Substitutions in a minibinder against a Plastoroseomonas DUF2459 protein

The target, a DUF2459 domain-containing protein from Plastoroseomonas: MMPGPTRRAVLAAMPLLACSRLDPPQFAGAPDCACAEALSVVRRSWHTDVAFEARALPPRLEVVARELPNAAWLSVGFGDRAWFTEDARGPLPMLNALFGGPAALLVTGLPSPPERAFAGDEQVGLAVSTAGREALLRFLDEQIEATRPIAPGPYEGSLFYGTRLRYAATYTCNTWTADALRSAGLPINPNGVLLASQVMAAARALS

The starting 72-residue minibinder: MSRFLRFSEYLVDNFSDEELVEYARVMAFPDYSPDDDDDLDPKDPPPNFEDRVAFADSLLAFLRALKARKRR

A model of the two together, with the target as the first chain:
């Protein structure tokens, strides 16, 4: 994807926070071997997840994988914890999402690779190095507060887990997906990524 | 609040109407979509589902009004 200005320069040429938001991110390094490890970005309407094979997992993810039946692959998404409780009534939880609040990780066990489980325009396959896969898995493992799920998930074979990360108007599930892809060494800038359409376009450009 | 207004101005300046619709939905349904046609039924829909729909509508209406005020 070629990001470009879609707006007039009104105040400064720089939106929101960083003058380099539109620059391509620099990942930690080019792969030093063939990028043989598979990742996938999965889109469900307005959300994106990162998916990977459920093998050679770090300790917390290994426990999580055993809690999910038929988990040949894991799909991990990020969301607002406040929306998962029965106490979330009225407008307060939605206001918390706008100003920042506790988040959760949604982990779904997939019995098959995402290209078999999802339509072709709802997933994008990506290749990363072994080091990139390990970096992504460490990124995820460090975000899991505890291996006991906090709630059942909305999809078959899915569970919510606690995280110290925060969900906000400026940091959505799609921002988090971009962060996860960057942690795997892919050249994506999470700043300004809010929409599933943005993540999917970036993923297609990297595939 | 002024941080939210500045961020909202960024959104309306940089996103098409279709993208603003998507953003409102992302904020109201962070982990699943009730608009997924027959592809997936959530097993445990979130509490306050109707409030989430109303929030998405209200947020979108706010962003569209802000965009209209900035059309100069």
């Amino acid at each position: 994807m070629m990001p470009g200005p879609t707006r007039r320069a009104v105040l400064a040429a720089m939106p929101l926070l960083a003058c380099s938001r539109l620059d391509p991110p620099q990942f930690a390094g080019a792969p030093d071997c063939a990028c043989a490890e598979a990742l996938s970005v999965v889109r469900r309407s307005w959300h994106t997840d990162v998916a990977f094979e459920a093998r050679a997992l770090p300790p917390r993810l290994e426990v999580v994988a055993r809690e999910l039946p038929n988990a040949a692959w894991l799909s991990v998404g990020f969301g607002d914890r406040a929306w998962f409780t029965e106490d979330a009534r009225g407008p307060l939880p939605m206001l918390n999402a706008l100003f920042g609040g506790p988040a959760a990780l949604l982990v779904t066990g997939l019995p098959s690779p995402p290209e078999r489980a999802f339509a072709g325009d709802e997933q994008v396959g990506l290749a990363v190095s072994t080091a990139g896969r390990e970096a992504l898995l460490r990124f995820l493992d460090e975000q899991i507060e505890a291996t006991r799920p906090i709630a059942p998930g909305p999809y078959e074979g899915s569970l919510f887990y606690g995280t110290r990360l925060r969900y906000a108007a400026t940091y959505t599930c799609n921002t988090w997906t971009a962060d996860a892809l960057r942690s795997a060494g892919l050249p994506i800038n999470p700043n300004g990524v809010l929409l599933a359409s943005q993540v999917m376009a970036a993923a297609r450009a990297l595939s | 609040m002024s941080r939210f207004l500045r961020f909202s101005e960024y959104l309306v300046d940089n996103f098409s109407d279709e993208e603003l619709v998507e953003y409102a939905r992302v904020m109201a349904f962070p982990d699943y979509s009730p608009d997924d046609d027959d592809d997936l039924d959530p097993k445990d829909p979130p509490p306050n589902f109707e409030d989430r729909v109303a929030f998405a509508d209200s947020l979108l209406a706010f962003l569209r009004a802000l965009k209209a005020r900035k059309r100069r």

The binder's first two helices lie against target L98, F99, A169, L194 and L195, with the second also reaching R43 and W46. A long loop passes target H47 and Y155, and the third helix meets target W83 and M94. All structures here are models, and every binding effect is predicted from them, not measured. Each candidate is built on and compared with the template, the best design so far.

1. Y32G removes a loop tyrosine that packs on target P154 and Y155 and makes a backbone hydrogen bond to H47. Set against the template, it is predicted to bind better. The pose shifts, the glycine backbone bonds to target Y155, and binder D35 gains a hydrogen bond to target W46. Glycine's flexibility may let the loop settle more comfortably. This becomes the template.

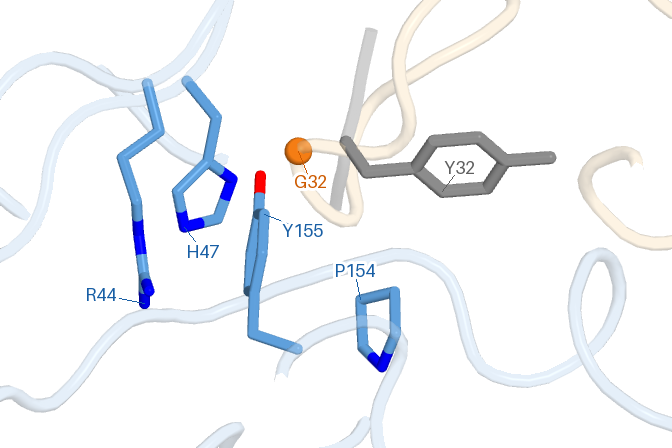
Y32G near target R44, H47, P154 and Y155, with the old side chain gray, the new one orange and target residues blue. Here and below, any dashes link polar atoms that lie close in one sampled model; the text counts only contacts that most of the models share.

2. E22H replaces a helix 2 glutamate that forms a salt bridge with target R43, packs on W46 and L195, and hydrogen-bonds to the S197 side chain and the A196 and S197 backbone. For predicted binding, the substitution is very harmful. Histidine keeps the packing and the A196 bond but loses the salt bridge and the S197 bonds, which probably need a carboxylate.

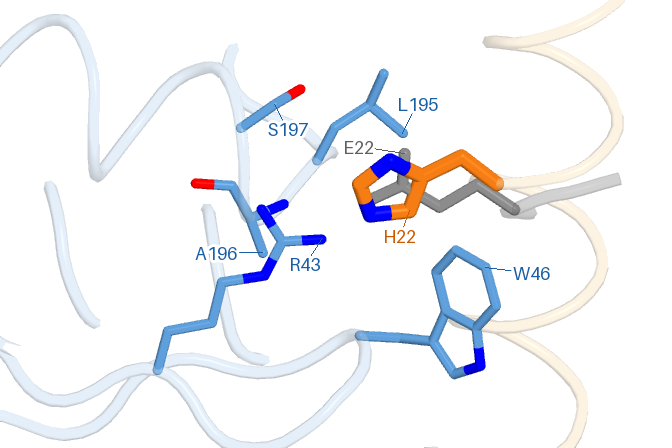
E22H with target R43, W46, L195, A196 and S197.

3. N14D changes a helix 1 residue that grazes target R8, while E22D shortens that same glutamate. Together they weaken the predicted interaction. The pose shifts, D14 has no steady contact, and D22 only brushes target W46 and L195. Aspartate seems too short to reach the polar partners, though N14D may share the blame.

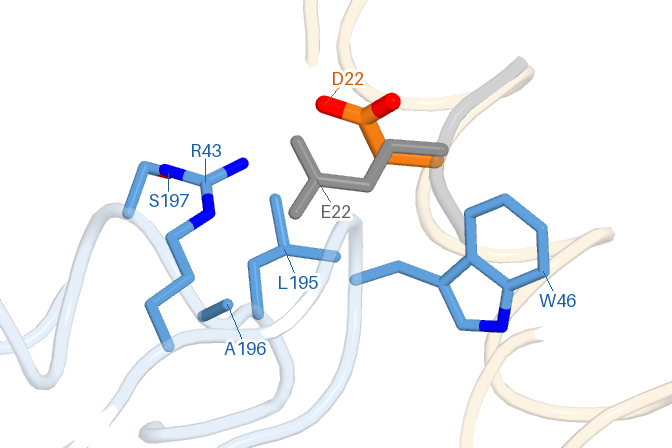
E22D with target R43, W46, L195, A196 and S197.

4. A28D puts a charge in helix 2, where alanine lightly touches target W83. Under this substitution, modelled binding is far worse. The aspartate finds no steady partner, the pose moves, and binder G32 loses its bond to target Y155. A carboxylate may be costly beside that aromatic ring, but the contacts hardly explain so large a drop.

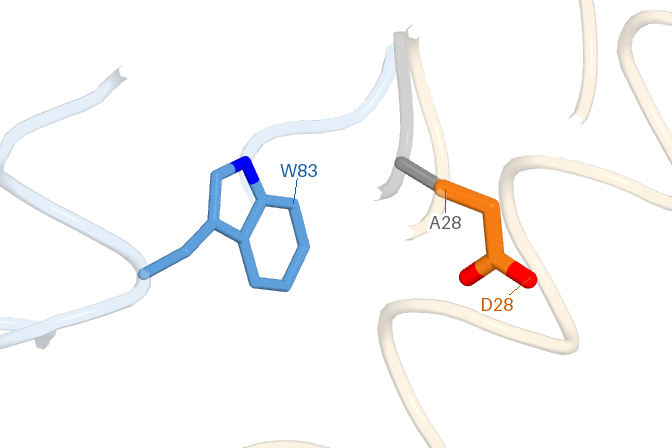
A28D beside target W83.

5. R6A trims a helix 1 arginine with no steady target contact, and R25M replaces a helix 2 arginine lying on target W46. Predicted binding strength seems level with the template, which is kept. A6 also makes no steady contact and M25 still packs on the tryptophan, suggesting that neither charge matters much.

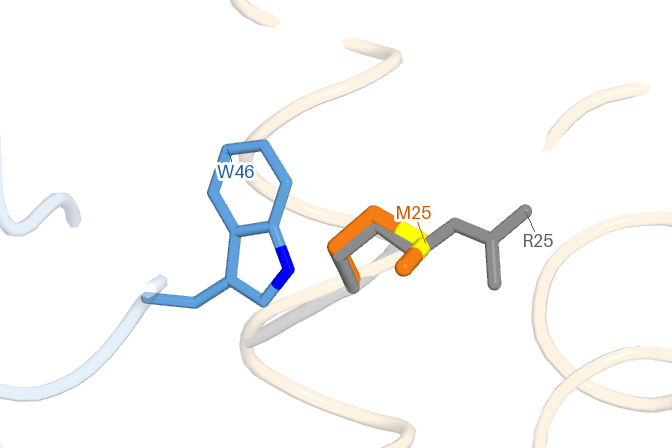
R25M beside target W46.

6. Consider F15Y with F29M, both in loops. F15 packs on target L194, L195 and Q198, whereas F29 has no lasting contact. Predicted affinity is lowered. Y15 keeps only L195, and M29 gains nothing. The added hydroxyl may suit this leucine patch poorly, although the two effects cannot be separated.

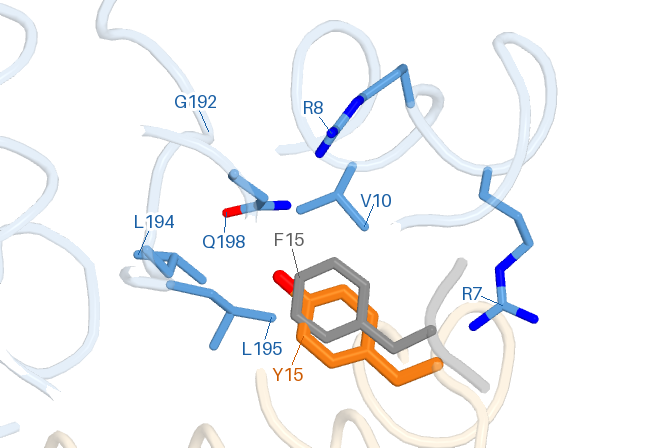
F15Y with nearby target residues, including L194, L195 and Q198.

7. R52V shortens a helix 3 arginine that packs on target W83. This candidate comes out far worse than the template in the prediction. Valine still touches the tryptophan, but the pose shifts. A short, branched side chain probably cannot replace arginine's reach and charge against the ring, and it is less at home in a helix.

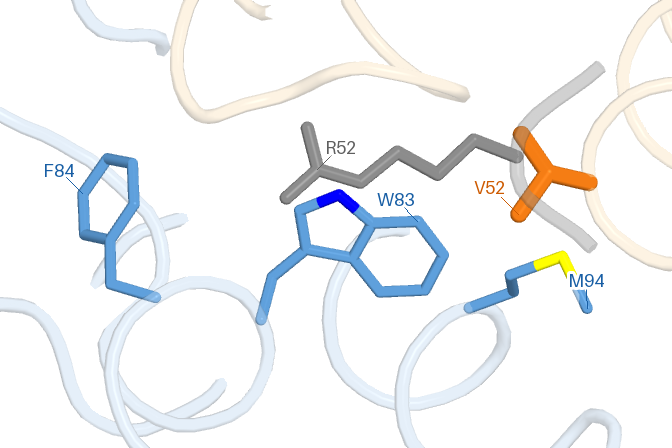
R52V with target W83, F84 and M94.

8. S33L enlarges a loop serine that skims target S45 and P154. For computed binding, it is inconsequential, so the serine stays. Leucine packs on target W46, but binder G32 and D35 lose their hydrogen bonds to the target. Gains and losses plausibly cancel.

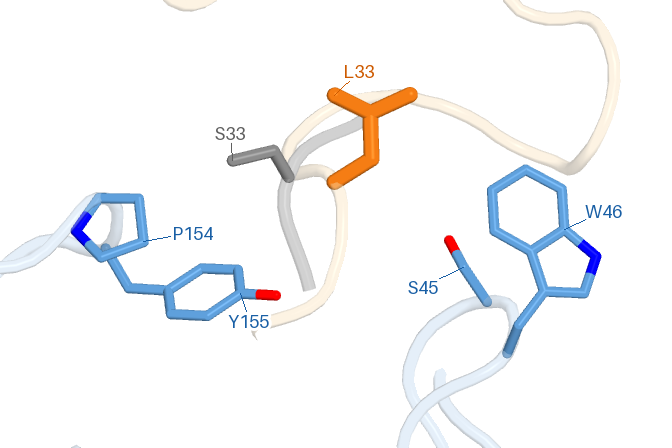
S33L with target S45, W46, P154 and Y155.

9. V26L lengthens a helix 2 valine that rests on target T172. The substitution weakens the modelled interaction. Leucine keeps that contact and adds target W46, so lost contacts are not the explanation. The space may simply fit a compact side chain better.

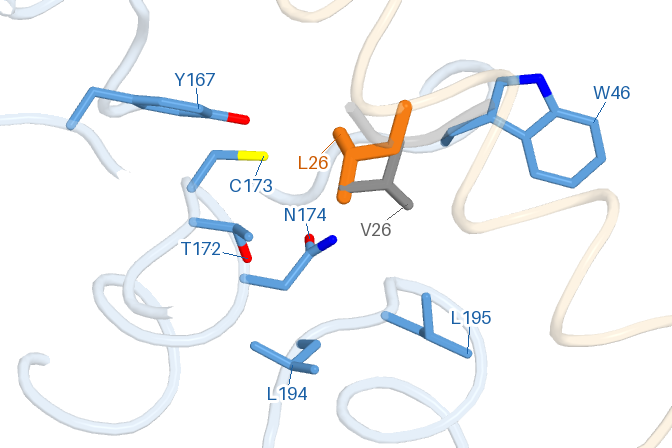
V26L among target residues including W46, Y167, T172 and L195.

10. E22Y puts an aromatic ring in place of the glutamate linking target R43, A196 and S197. With it, predicted binding is far worse. The pose shifts, and tyrosine retains only the packing on target W46. As with histidine and aspartate, the salt bridge is gone, which argues for needing both glutamate's charge and its length.

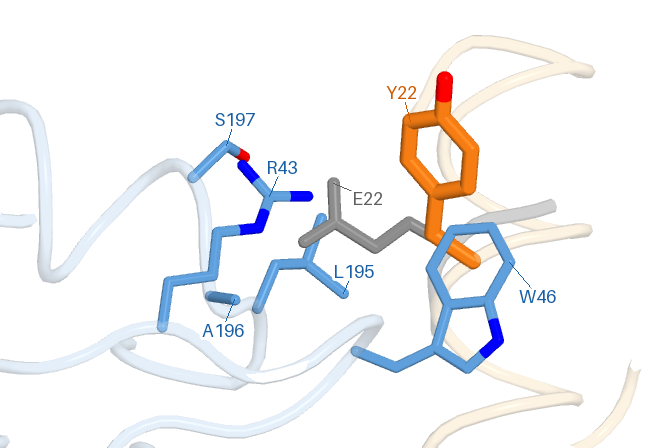
E22Y with target R43, W46, L195, A196 and S197.

11. R25Y changes the arginine on target W46, this time alone. Expected binding strength is about that of the template, which stands. Tyrosine packs on the same ring, as methionine does, so a sizeable side chain covering it appears to be enough.

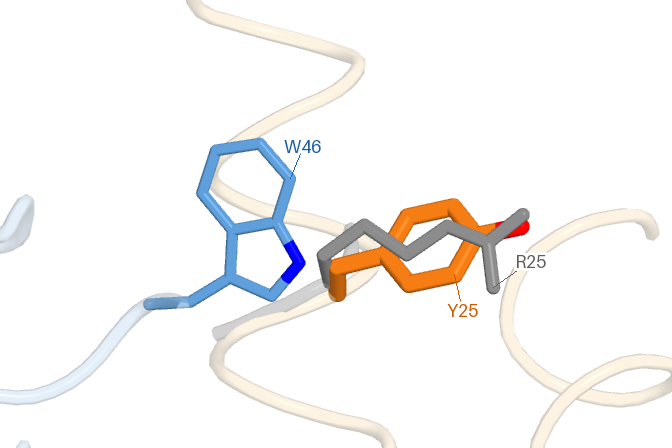
R25Y beside target W46.

12. Consider D31F, at a loop aspartate that only brushes target H47, F84, L106, P154 and F160. Predicted affinity is raised. Phenylalanine packs on target H47, F78, G79, L106 and F160, and its backbone bonds to Y155. The pose shifts, bringing binder D36 to target S45 and binder P42 to target Y155. The likely gain is a ring filling a largely hydrophobic pocket that a carboxylate suits poorly. D31F joins Y32G in the template.

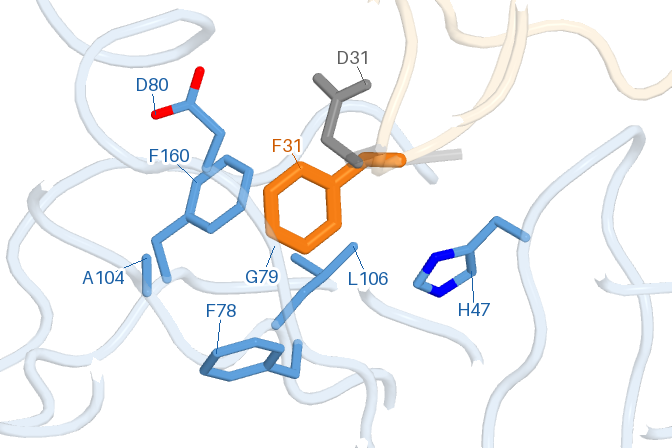
D31F among target residues including H47, F78, G79, L106 and F160.

13. F55S removes a helix 3 ring that packs on target M94 and L98. The prediction puts it on a par with the template, which is retained. Serine makes no steady contact, but in the shifted pose binder F4 reaches target M94, and binder D37 and D39 meet target Y155. These contacts may compensate.

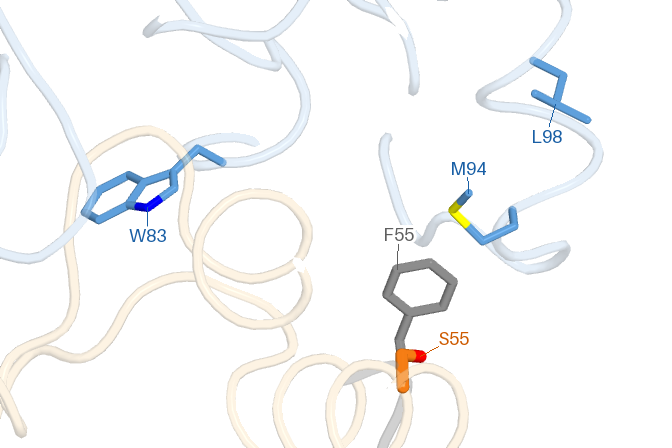
F55S with target W83, M94 and L98.

14. F31W enlarges the ring seated against target H47, F78, G79, L106 and F160. For predicted binding, it makes little difference, and phenylalanine is kept. Tryptophan adds target G77, W83 and A104 and a hydrogen bond to the D80 backbone. However, binder K43 loses target P154, and binder D38 approaches the like-charged target E122, perhaps offsetting the fuller pocket.

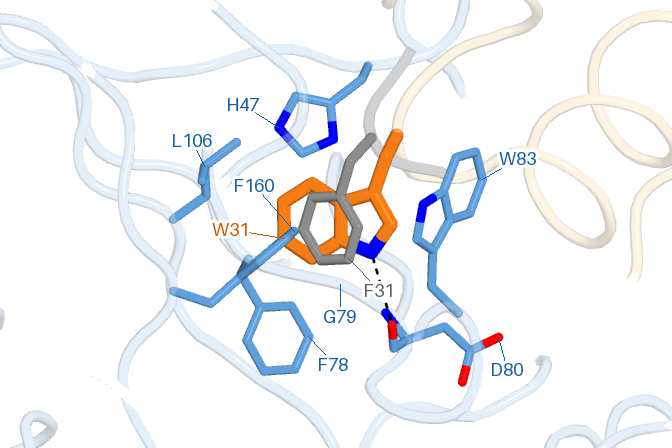
F31W among target residues including F78, G79, D80, W83, L106 and F160.

15. D41P and P42M change adjacent loop residues: D41 grazes target Y155, and P42 packs on target P154 and Y155. The pair strengthens the predicted interaction. P41 still only grazes the tyrosine, while M42 keeps both contacts and adds target W83, and binder K43 gains target E156. Methionine's reach may help, as may proline's stiffening of the loop, but neither is tested alone. Both enter the template.

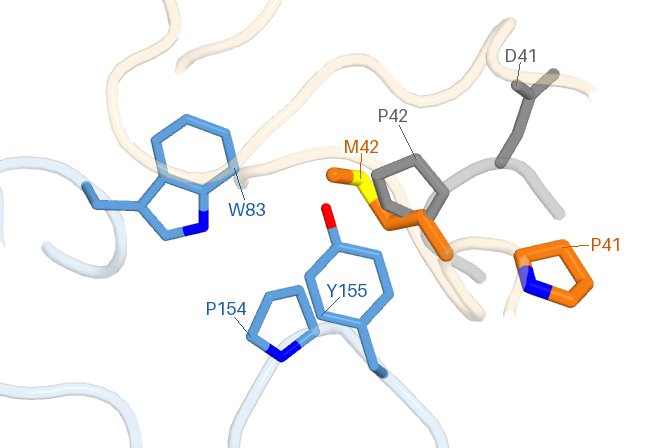
D41P and P42M with target W83, P154 and Y155.

16. F7H replaces a helix 1 ring on target A169, T170 and L194, and D51Q replaces a helix 3 aspartate that packs on target R89 and G90 and bonds to the G90 backbone. Under the pair, computed binding is essentially unaffected, and the template stays. H7 keeps the packing and adds a hydrogen bond to the target A169 backbone, while Q51 retains only the G90 packing. Both may be tolerated, or one may offset the other.

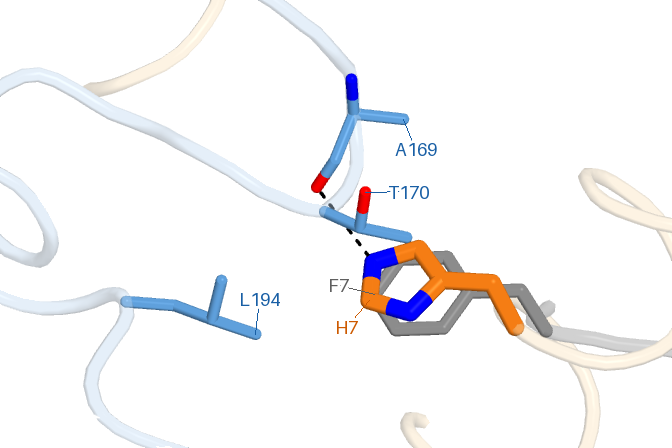
F7H with target A169, T170 and L194.

The best design carries D31F, Y32G, D41P and P42M, and is predicted to bind far better than the start, with a confidently modelled interface: MSRFLRFSEYLVDNFSDEELVEYARVMAFPFGSPDDDDDLPMKDPPPNFEDRVAFADSLLAFLRALKARKRR

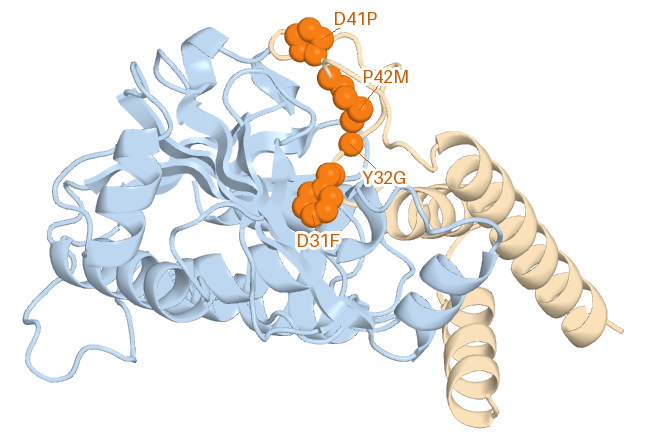
The final complex, with the target pale blue, the binder pale orange and side chains that differ from the start as orange spheres.

The predictions favor a binder that pairs precise polar contacts with well-fitted hydrophobic ones. Binder position 22 wants glutamate, to reach target R43, A196 and S197. Position 52 favors arginine, which lies on target W83 and, in the final model, forms a salt bridge with target D80. Position 31 wants an aromatic ring against target F78, L106 and F160, and phenylalanine is enough. The rest of that loop does best with glycine at 32 and the P41–M42 pair, which sets methionine against target W83, P154 and Y155.

Compact valine at 26 and alanine at 28 are preferred, as, less certainly, is phenylalanine at 15 on target L194 and L195. Binder positions 25, 33 and 55 tolerate the changes tried. The predictions argue against losing the charge or reach of binder E22, shortening R52 to valine, enlarging V26 to leucine, or putting aspartate at 28. Extra contacts alone do not guarantee better predicted binding.